Engineer: The target is a methylated-DNA-[protein]-cysteine S-methyltransferase DNA binding domain-containing protein from Verrucomicrobiota: MAKAPSKAFTRIRAEVIRLVGLIPEGKFTTYGSIAVHMNVVARHVATVMSHLTLEESKALPWHRVVSADARISPNMNPETAKKQRRRLKAEGMKINAEGYIQNTDEHFHVVGPRREIRWSEVKDEA

The starting nanobody, numbered sequentially along its chain, is: QVQLVESGGGLVQPGRSLRLSCAASGYTLSNKNVAWYRQAPGKQRELVASILSTGGTIYADSVKGRFTISRDNGKNTVYLQMNSLKPEDTAVYYCNVGDTDYWGQGTQVTVSS

Predicted structure:
């Protein structure tokens, strides 16, 4: 029998999706900045982003989330990375051959606004 | 093993300046994203500034024009120059290597009249 996601993970997932949905066109943020905002580890954010449903992927600007160095992740599936590059460029961002976004201060999105999350209900899962 | 050590915090009056340092051992910062975050009591940790491996910078709107992030690769150190300090800048300041669990232990900055 498949186990249901923990209550804590469900809340993390929902908040990641909400925050990603707030990233404006022409802006990006990073997995790490979302994670710091939420007081979780970047891997949790990456896990949510890698498991978006098809409907969520169509609705969310997932392409606006990149690695900390303002870089399309070199560990990403190559076809997904090509899609991300194309979408970011279509939104006016210049990206060099190694996947780094240029003029980052002009394109960075400060994550927020904050939603109150009761982290006392979030258990550490080693 | 990786250590990040923040220093340079203190108690200062509004309008004054401080320079924070994030020094690394066991890890080379020159080709990394290094960020300064801050956390005031009862508030979430927030990004202050980042310096990217490319030399690009990112600043929170609340600090643009007042804070400057820079890097000295010879000293394996990243700096945050904080000018025109305000009481709202009061927080513990942490450095972090982006997308990693590498954090310093923090340095307290208190801006009080």
């Amino acid at each position: 029998m498949a186990k249901a996601p923990s209550k804590a993970f469900t809340r993390i997932r929902a908040e990641v999706i909400r925050l990603v949905g707030l990233i404006p066109e022409g802006k990006f943020t990073t997995y790490g900045s979302i994670a710091v905002h939420m007081n979780v580890v970047a891997r949790h954010v990456a896990t949510v982003m890698s498991h978006l449903t098809l409907e969520e992927s169509k609705a969310l600007p997932w392409h606006r989330v990149v690695s900390a160095d303002a870089r399309i992740s070199p560990n990403m599936n190559p076809e997904t990375a090509k899609k991300q590059r194309r979408r970011l460029k279509a939104e006016g961002m210049k990206i060099n051959a190694e996947g780094y976004i240029q003029n980052t201060d002009e394109h960075f999105h400060v994550v927020g606004p904050r939603r109150e999350i009761r982290w006392s209900e979030v258990k550490d899962e080693a | 093993q990786v250590q990040l050590v923040e220093s340079g915090g203190g108690l200062v009056q509004p309008g004054r300046s401080l320079r924070l340092s994030c020094a690394a051992s066991g890890y080379t910062l020159s080709n990394k994203n290094v960020a300064w975050y801050r956390q005031a009591p009862g508030k979430q940790r927030e990004l202050v500034a980042s310096i990217l491996s490319t030399g690009g910078t990112i600043y929170a709107d609340s600090v643009k024009g007042r804070f400057t992030i820079s890097r000295d690769n010879g000293k394996n150190t990243v700096y945050l120059q904080m000018n025109s300090l305000k009481p709202e800048d009061t927080a513990v300041y942490y450095c972090n290597v982006g997308d990693t669990d590498y954090w310093g232990q923090g340095t307290q900055v208190t801006v009080s009249s």

Analyst: All structures and binding effects here are computer predictions, not laboratory measurements.

Engineer: What does D99L do in the binder's CDR3?

Analyst: It is computed to be unfavorable. Asp99 rests against the target's Ala68 and hydrogen-bonds to the backbone of Gly32 and Ala68. With leucine, the complex has no reliable predicted arrangement. Leucine's side chain cannot form hydrogen bonds, which may be the cost here. The starting sequence remains the working design.

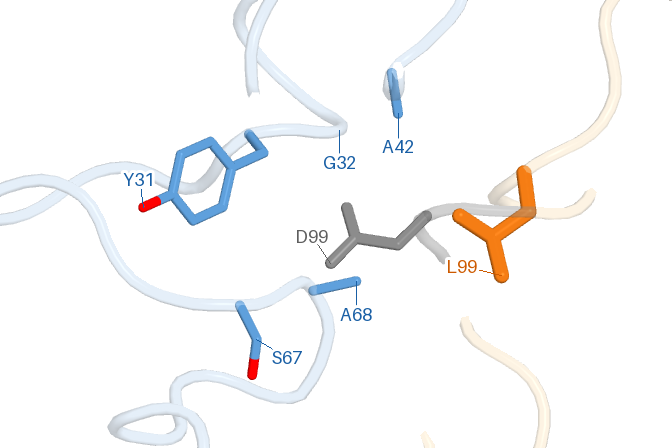
D99L near the target's Gly32 and Ala68, with the old side chain gray, the new one orange and target residues blue. The close-ups each come from a single predicted structure, whose polar contacts are dashed; the text counts only contacts that most of the models share.

Engineer: How about Y59E, in CDR2?

Analyst: That mutant is also computed to be unfavorable. The backbone of Tyr59 hydrogen-bonds to the target's Asp105, and with glutamate the binder's placement becomes uncertain. Repulsion between neighboring acids is a plausible cause.

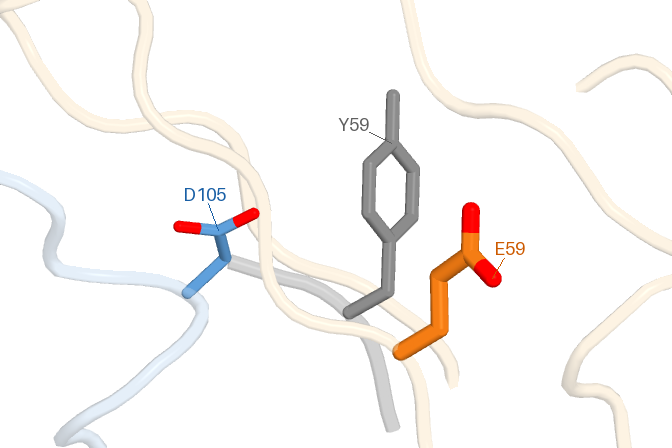
Y59E beside the target's Asp105.

Engineer: And Y59R at the same position?

Analyst: Arginine is computed to be favorable, so Y59R enters the working design. Arg59 keeps the backbone hydrogen bond, lies against the target's Asp105 and forms a salt bridge with it, which probably drives the gain. The binder's Lys64 also gains a hydrogen bond to the Asp105 backbone. Meanwhile, the binder's Asp99 loses its contacts with Gly32 and Ala68, so this design evidently manages without them.

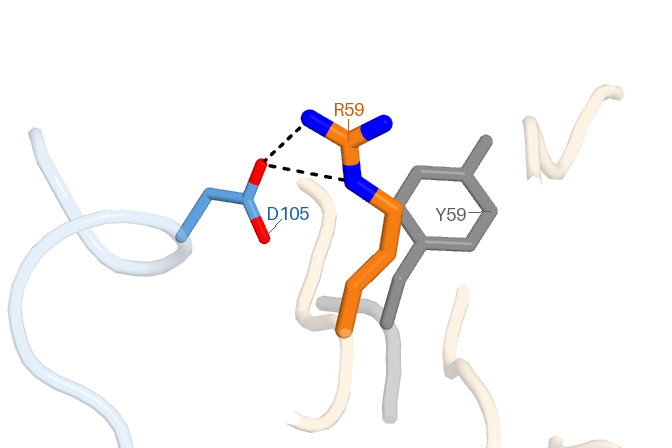
Y59R with the target's Asp105.

Engineer: What happens with S53M+I58L+R59Q, all in CDR2?

Analyst: The combination is computed to be strongly unfavorable. In the working design, Ser53 hydrogen-bonds to the target's Asp69 through side chain and backbone, Ile58 sits against Thr104 and Phe108, and Arg59 pairs with Asp105. The mutant removes a hydroxyl, reshapes a hydrophobic side chain and drops a charge. No dependable binding mode emerges, and the blame cannot be divided.

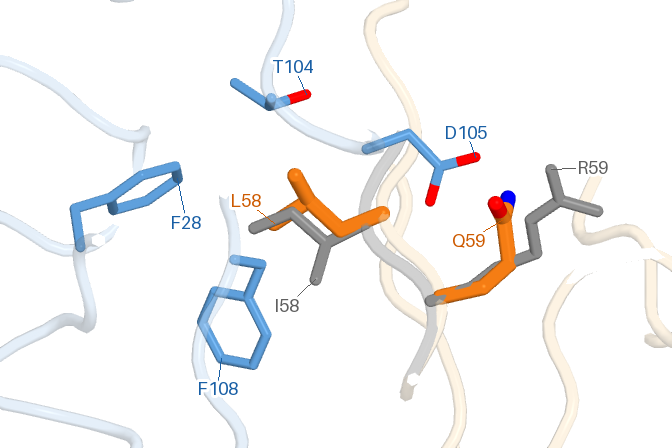
I58L and R59Q laid onto the earlier design's pose, near the target's Thr104, Asp105 and Phe108.

Engineer: What about L52E, also in CDR2?

Analyst: It is computed to be very unfavorable. Leu52 nestles against the target's Asp69 and Thr104, whereas the glutamate mutant finds no convincing fit. A charge is probably hard to accommodate where leucine packs, especially a negative one beside Asp69.

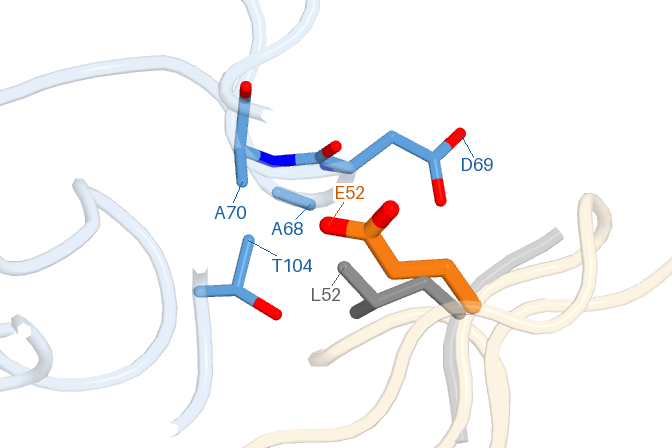
L52E laid onto the earlier design's pose, near the target's Asp69 and Thr104.

Engineer: Does T54N, further along that loop, change anything?

Analyst: It is computed to be about neutral. Thr54 leans on the target's Tyr100, which asparagine only grazes, while the binder's Asn33 gains contact with Ala68. Close packing on Tyr100 seems dispensable, but the working design keeps threonine.

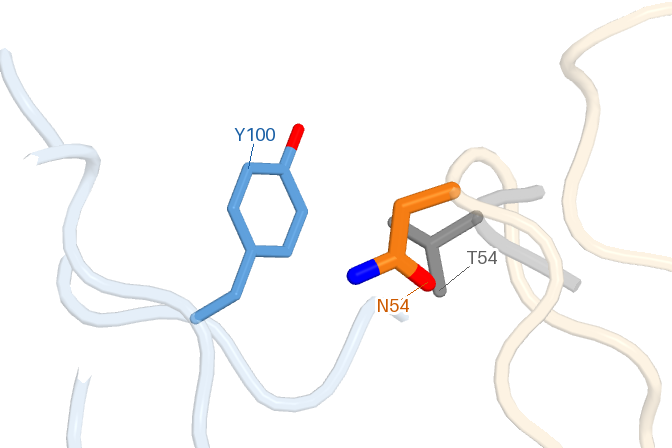
T54N next to the target's Tyr100.

Engineer: How does R59K compare with the arginine?

Analyst: Lysine is computed to be unfavorable. Arg59 has its backbone hydrogen bond, packing and salt bridge with the target's Asp105, but with Lys59 the docking is unclear. Positive charge alone is apparently insufficient. Arginine's longer reach and flat guanidinium group may suit this carboxylate better.

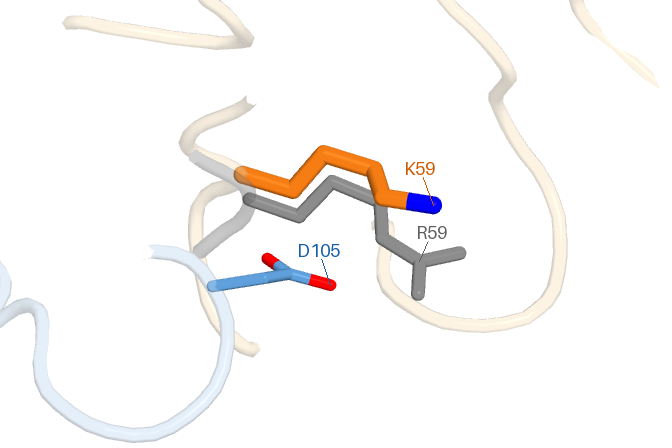
R59K beside the target's Asp105.

Engineer: And its neighbor, with I58P?

Analyst: The effect is computed to be highly unfavorable. Ile58 fits against the target's Thr104 and Phe108, and proline leaves no trustworthy model of the complex. It probably loses that fit, and may also distort the backbone between the binder's Thr57 and Arg59, both of which hydrogen-bond to the target.

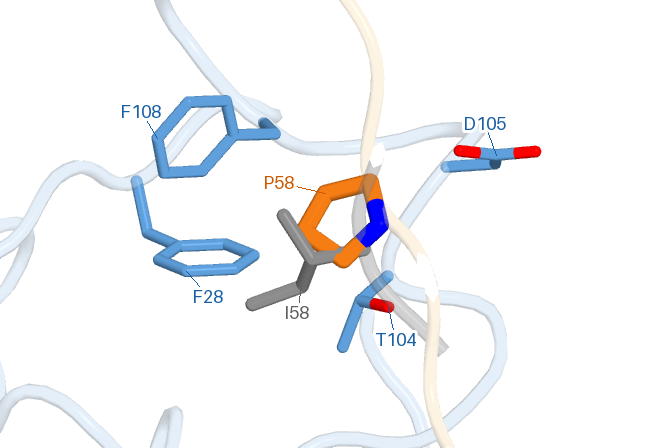
I58P near the target's Thr104 and Phe108.

Engineer: Back in CDR3, what does G98N do?

Analyst: It is computed to be favorable and joins the working design. Neither glycine nor asparagine makes a lasting target contact at this stage, though the binder's Asn33 gains a hydrogen bond to the target's Asp69. Replacing a flexible glycine might steady the loop, but the local contacts don't explain the gain.

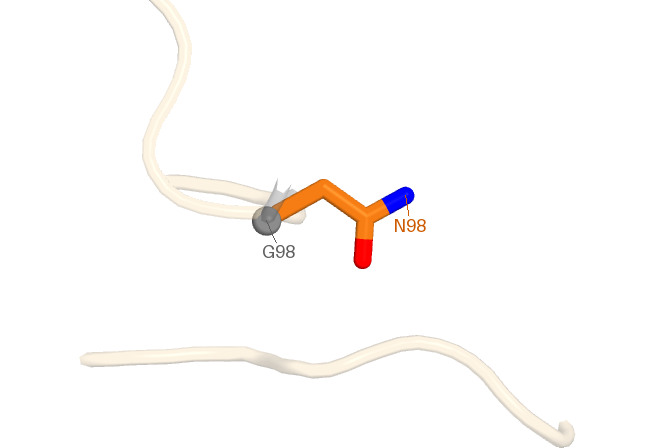
G98N, with no target residue close enough to be drawn.

Engineer: What about N31D+T100V+D101R, spanning CDR1 and CDR3?

Analyst: Together they are computed to be favorable, and all are carried forward. Position 31 has no persistent target contact before or after. Thr100 had none either, but Val100 settles against the target's Val36, Asn39 and Val40. Arg101 lies against Val41, which Asp101 only brushed. Valine and the hydrocarbon stem of arginine plausibly suit this valine-rich patch, although no single mutation can take the credit.

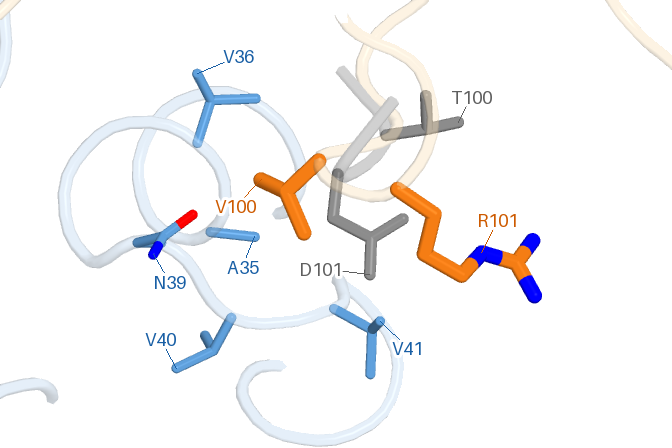
T100V and D101R near the target's Val36, Asn39, Val40 and Val41, with the old binder laid onto the new pose.

Engineer: How does S53R+G56S+D99P fare, across CDR2 and CDR3?

Analyst: This mutant is computed to be unfavorable. Arg53 trades serine's hydrogen bonds with the target's Asp69 for packing and a salt bridge. Ser56 presses on Thr104, which glycine hardly reached, and Pro99 loses aspartate's faint contact with Val36. The binder's Lys64 also ends up near the target's like-charged Lys27. The culprit is unclear, but a new salt bridge does not guarantee a better prediction.

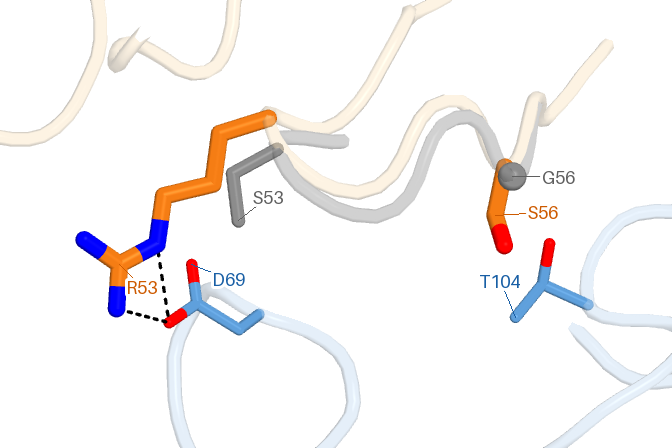
S53R and G56S with the target's Asp69 and Thr104.

Engineer: What does L52R do, given the target's Asp69 nearby?

Analyst: It is computed to be strongly unfavorable. The binder adopts a different pose, and leucine's contacts with Asp69 and Thr104 give way to arginine lying against the target's Asn39 and Arg114, the latter a like charge. Since glutamate also fares badly, this site seems to prefer a hydrophobic side chain to a charge of either sign.

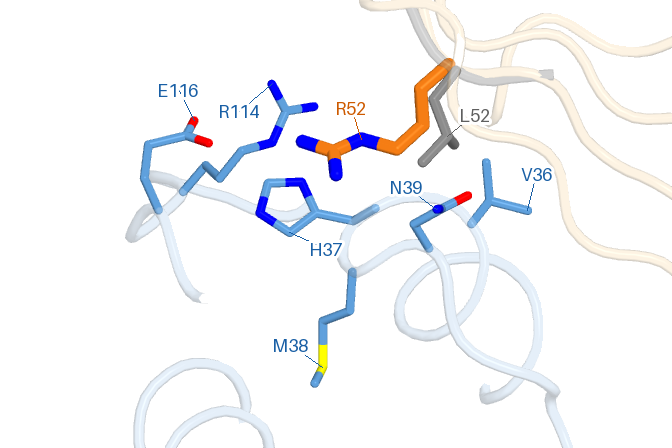
L52R near the target's Asn39 and Arg114, with the old binder laid onto the new pose.

Engineer: And R59N?

Analyst: Asparagine is computed to be unfavorable there. It preserves the backbone hydrogen bond to the target's Asp105 but loses the salt bridge, which suggests that arginine's side chain makes a contribution of its own.

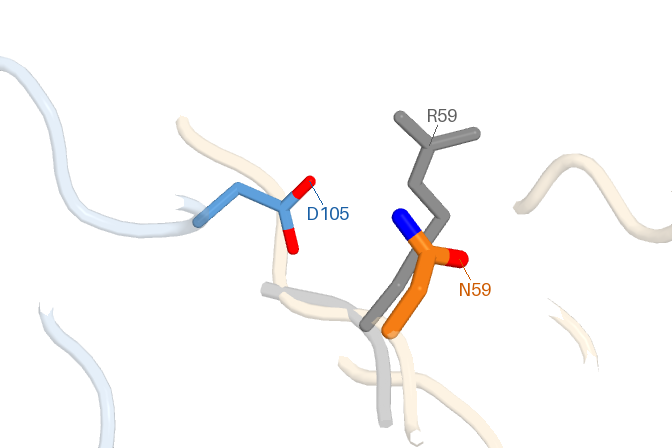
R59N with the target's Asp105.

Engineer: In CDR1, what comes of N33D?

Analyst: The mutation is computed to be favorable and becomes part of the working design. By now Asn33 makes only glancing contact with the target's Asp69. Asp33 rests on Ala68 and Asp69 and hydrogen-bonds to the Asp69 backbone. This brings like charges close, but the tighter fit and hydrogen bond apparently outweigh the repulsion.

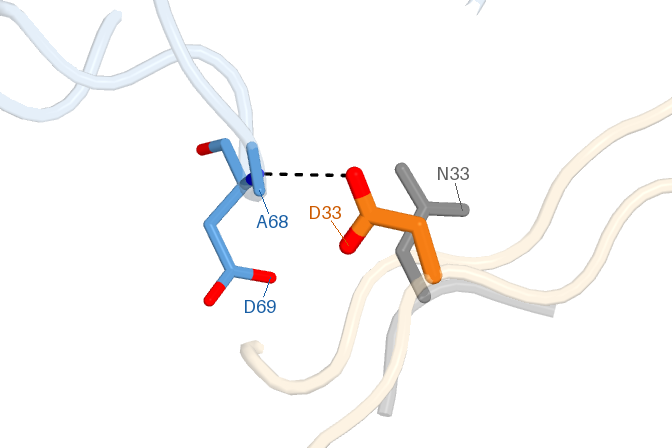
N33D beside the target's Ala68 and Asp69.

Engineer: What about D33L+L52R+D99S, one in each CDR?

Analyst: That set is computed to be very unfavorable, with no credible docked arrangement. Leu33 cannot make aspartate's hydrogen bond to the target's Asp69 backbone, Arg52 replaces the leucine against Asp69 and Thr104, and Ser99 replaces a residue that only skims Val36. L52R is already damaging alone, so this says little about the other two.

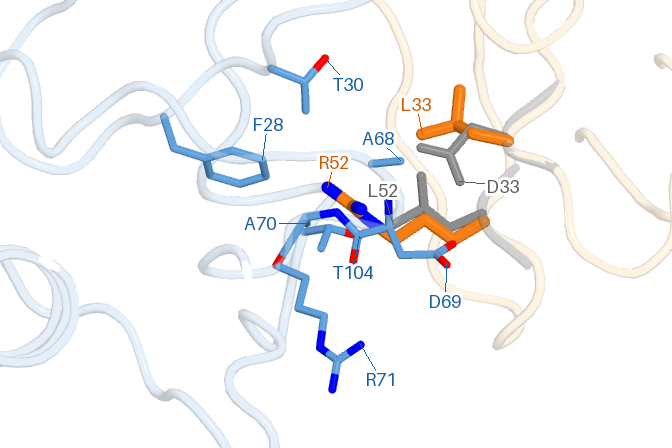
L52R and D33L laid onto the earlier design's pose, near the target's Ala68, Asp69 and Thr104.

Engineer: How does G56T do in CDR2?

Analyst: It is computed to be unfavorable by a wide margin. Gly56 lightly touches the target's Thr104, but the mutant's pose shifts and Thr56 grazes Asn39 instead. The binder's Thr57 loses its backbone hydrogen bond with Asp105, Leu47 leaves Val110, and Val100 leaves Val36. The loop may need glycine's small size or backbone freedom, which would also fit the decline of the mutant containing G56S.

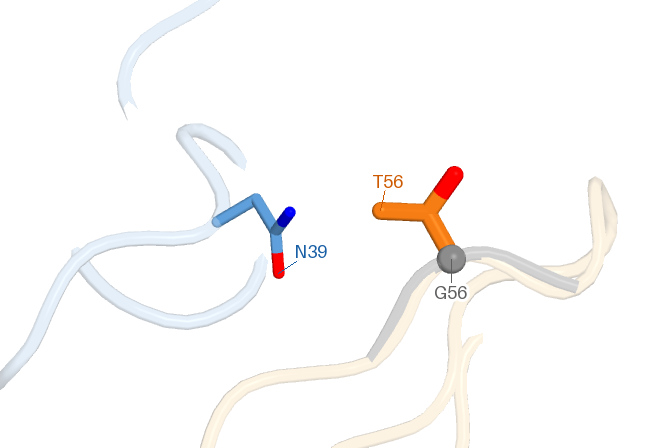
G56T near the target's Asn39, with the old binder laid onto the new pose.

Engineer: What does I58L do on its own?

Analyst: Even alone, it is computed to be highly unfavorable. Leucine still contacts the target's Thr104 and Phe108, but the pose moves. The list of partners doesn't explain the loss. Taken with the proline result, it suggests that isoleucine's particular branched shape matters.

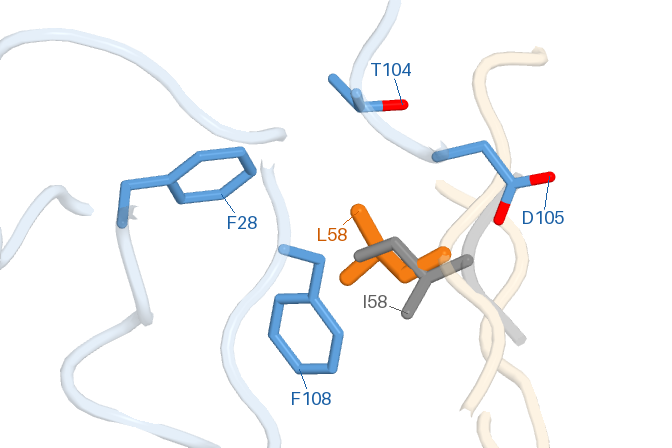
I58L with the target's Thr104 and Phe108.

Engineer: And N98Q in CDR3?

Analyst: Glutamine is computed to be strongly unfavorable. In the current working design, Asn98 has come to rest against Gly32 and Val36 in a target helix, while Gln98 holds no stable contact. The binder's Val100 also loses Asn39 and Val40, and Thr54 loses Asp69. The extra methylene may keep CDR3 from seating properly.

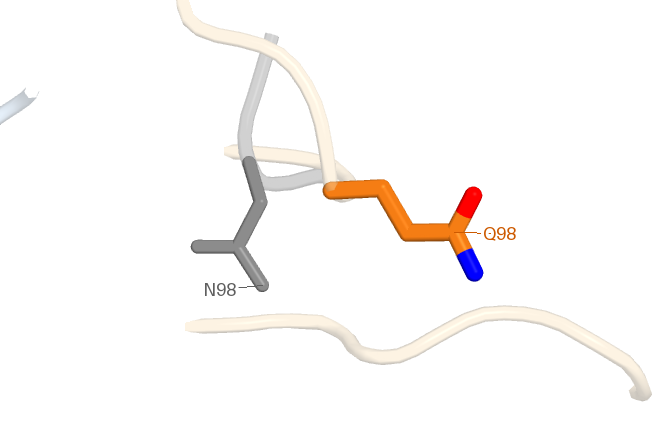
N98Q with the old binder laid onto the new pose and no target residue close enough to be drawn.

Engineer: What about R59Y, restoring the original residue?

Analyst: The reversion is computed to be very unfavorable. Arg59 holds the target's Asp105 by a backbone hydrogen bond and a salt bridge, and tyrosine leaves the binding mode unresolved. The design appears to depend on arginine even with the later mutations present.

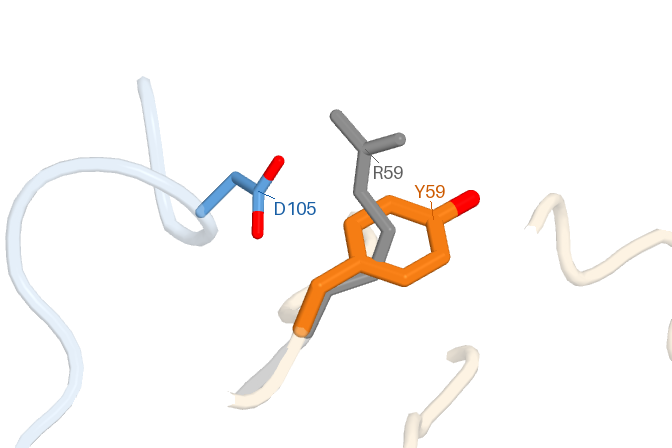
R59Y laid onto the earlier design's pose, beside the target's Asp105.

Engineer: Which design comes out best overall?

Analyst: The one carrying N31D+N33D+Y59R+G98N+T100V+D101R. It is computed to be far more favorable than the start, and its interface is predicted with confidence. Its sequence is: QVQLVESGGGLVQPGRSLRLSCAASGYTLSDKDVAWYRQAPGKQRELVASILSTGGTIRADSVKGRFTISRDNGKNTVYLQMNSLKPEDTAVYYCNVNDVRYWGQGTQVTVSS

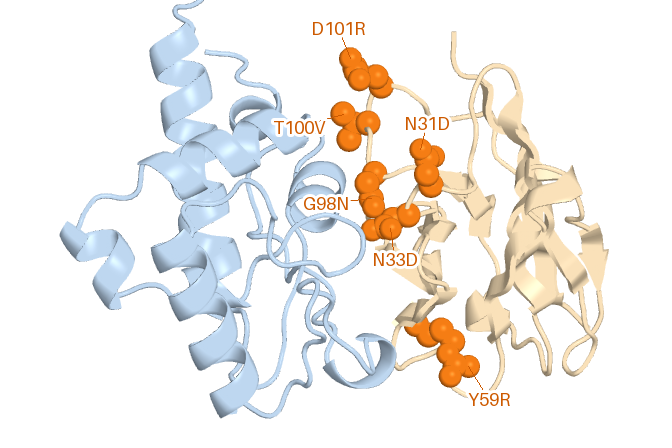
The final complex, with the target pale blue, the binder pale orange and the side chains that differ from the start as orange spheres.

Engineer: So what does this target want from a binder?

Analyst: The predictions favor a closely fitted CDR2, with Arg59 paired to the target's Asp105, Ile58 against Thr104 and Phe108, and hydrophobic Leu52 against Asp69 and Thr104. They favor keeping glycine at 56, beside the Thr57 whose backbone bonds to Thr104 and Asp105. Along the target's Ala68 and Asp69, the preferred design offers short hydrogen-bonding side chains, Asp33 and Ser53, while position 54 tolerates threonine or asparagine.

In CDR3, the predictions favor the compact Asn98 against the target's Gly32 and Val36. Val100 and Arg101 cover the patch formed by Val36 and Asn39 through Val41, though their benefit is seen only together with N31D. Framework residues, never varied here, complete the modelled interface: Tyr37 and Trp103 on the target's Val36, Leu47 on Phe108 and Val110, Gln44 on Arg114, and Lys64 on the Asp105 backbone.

The predictions argue against a charge at 52, threonine at 56, proline at 58 and every tested alternative to arginine at 59. They also disfavor the seemingly conservative I58L, R59K and N98Q, so exact length and shape appear to matter here as much as chemical class.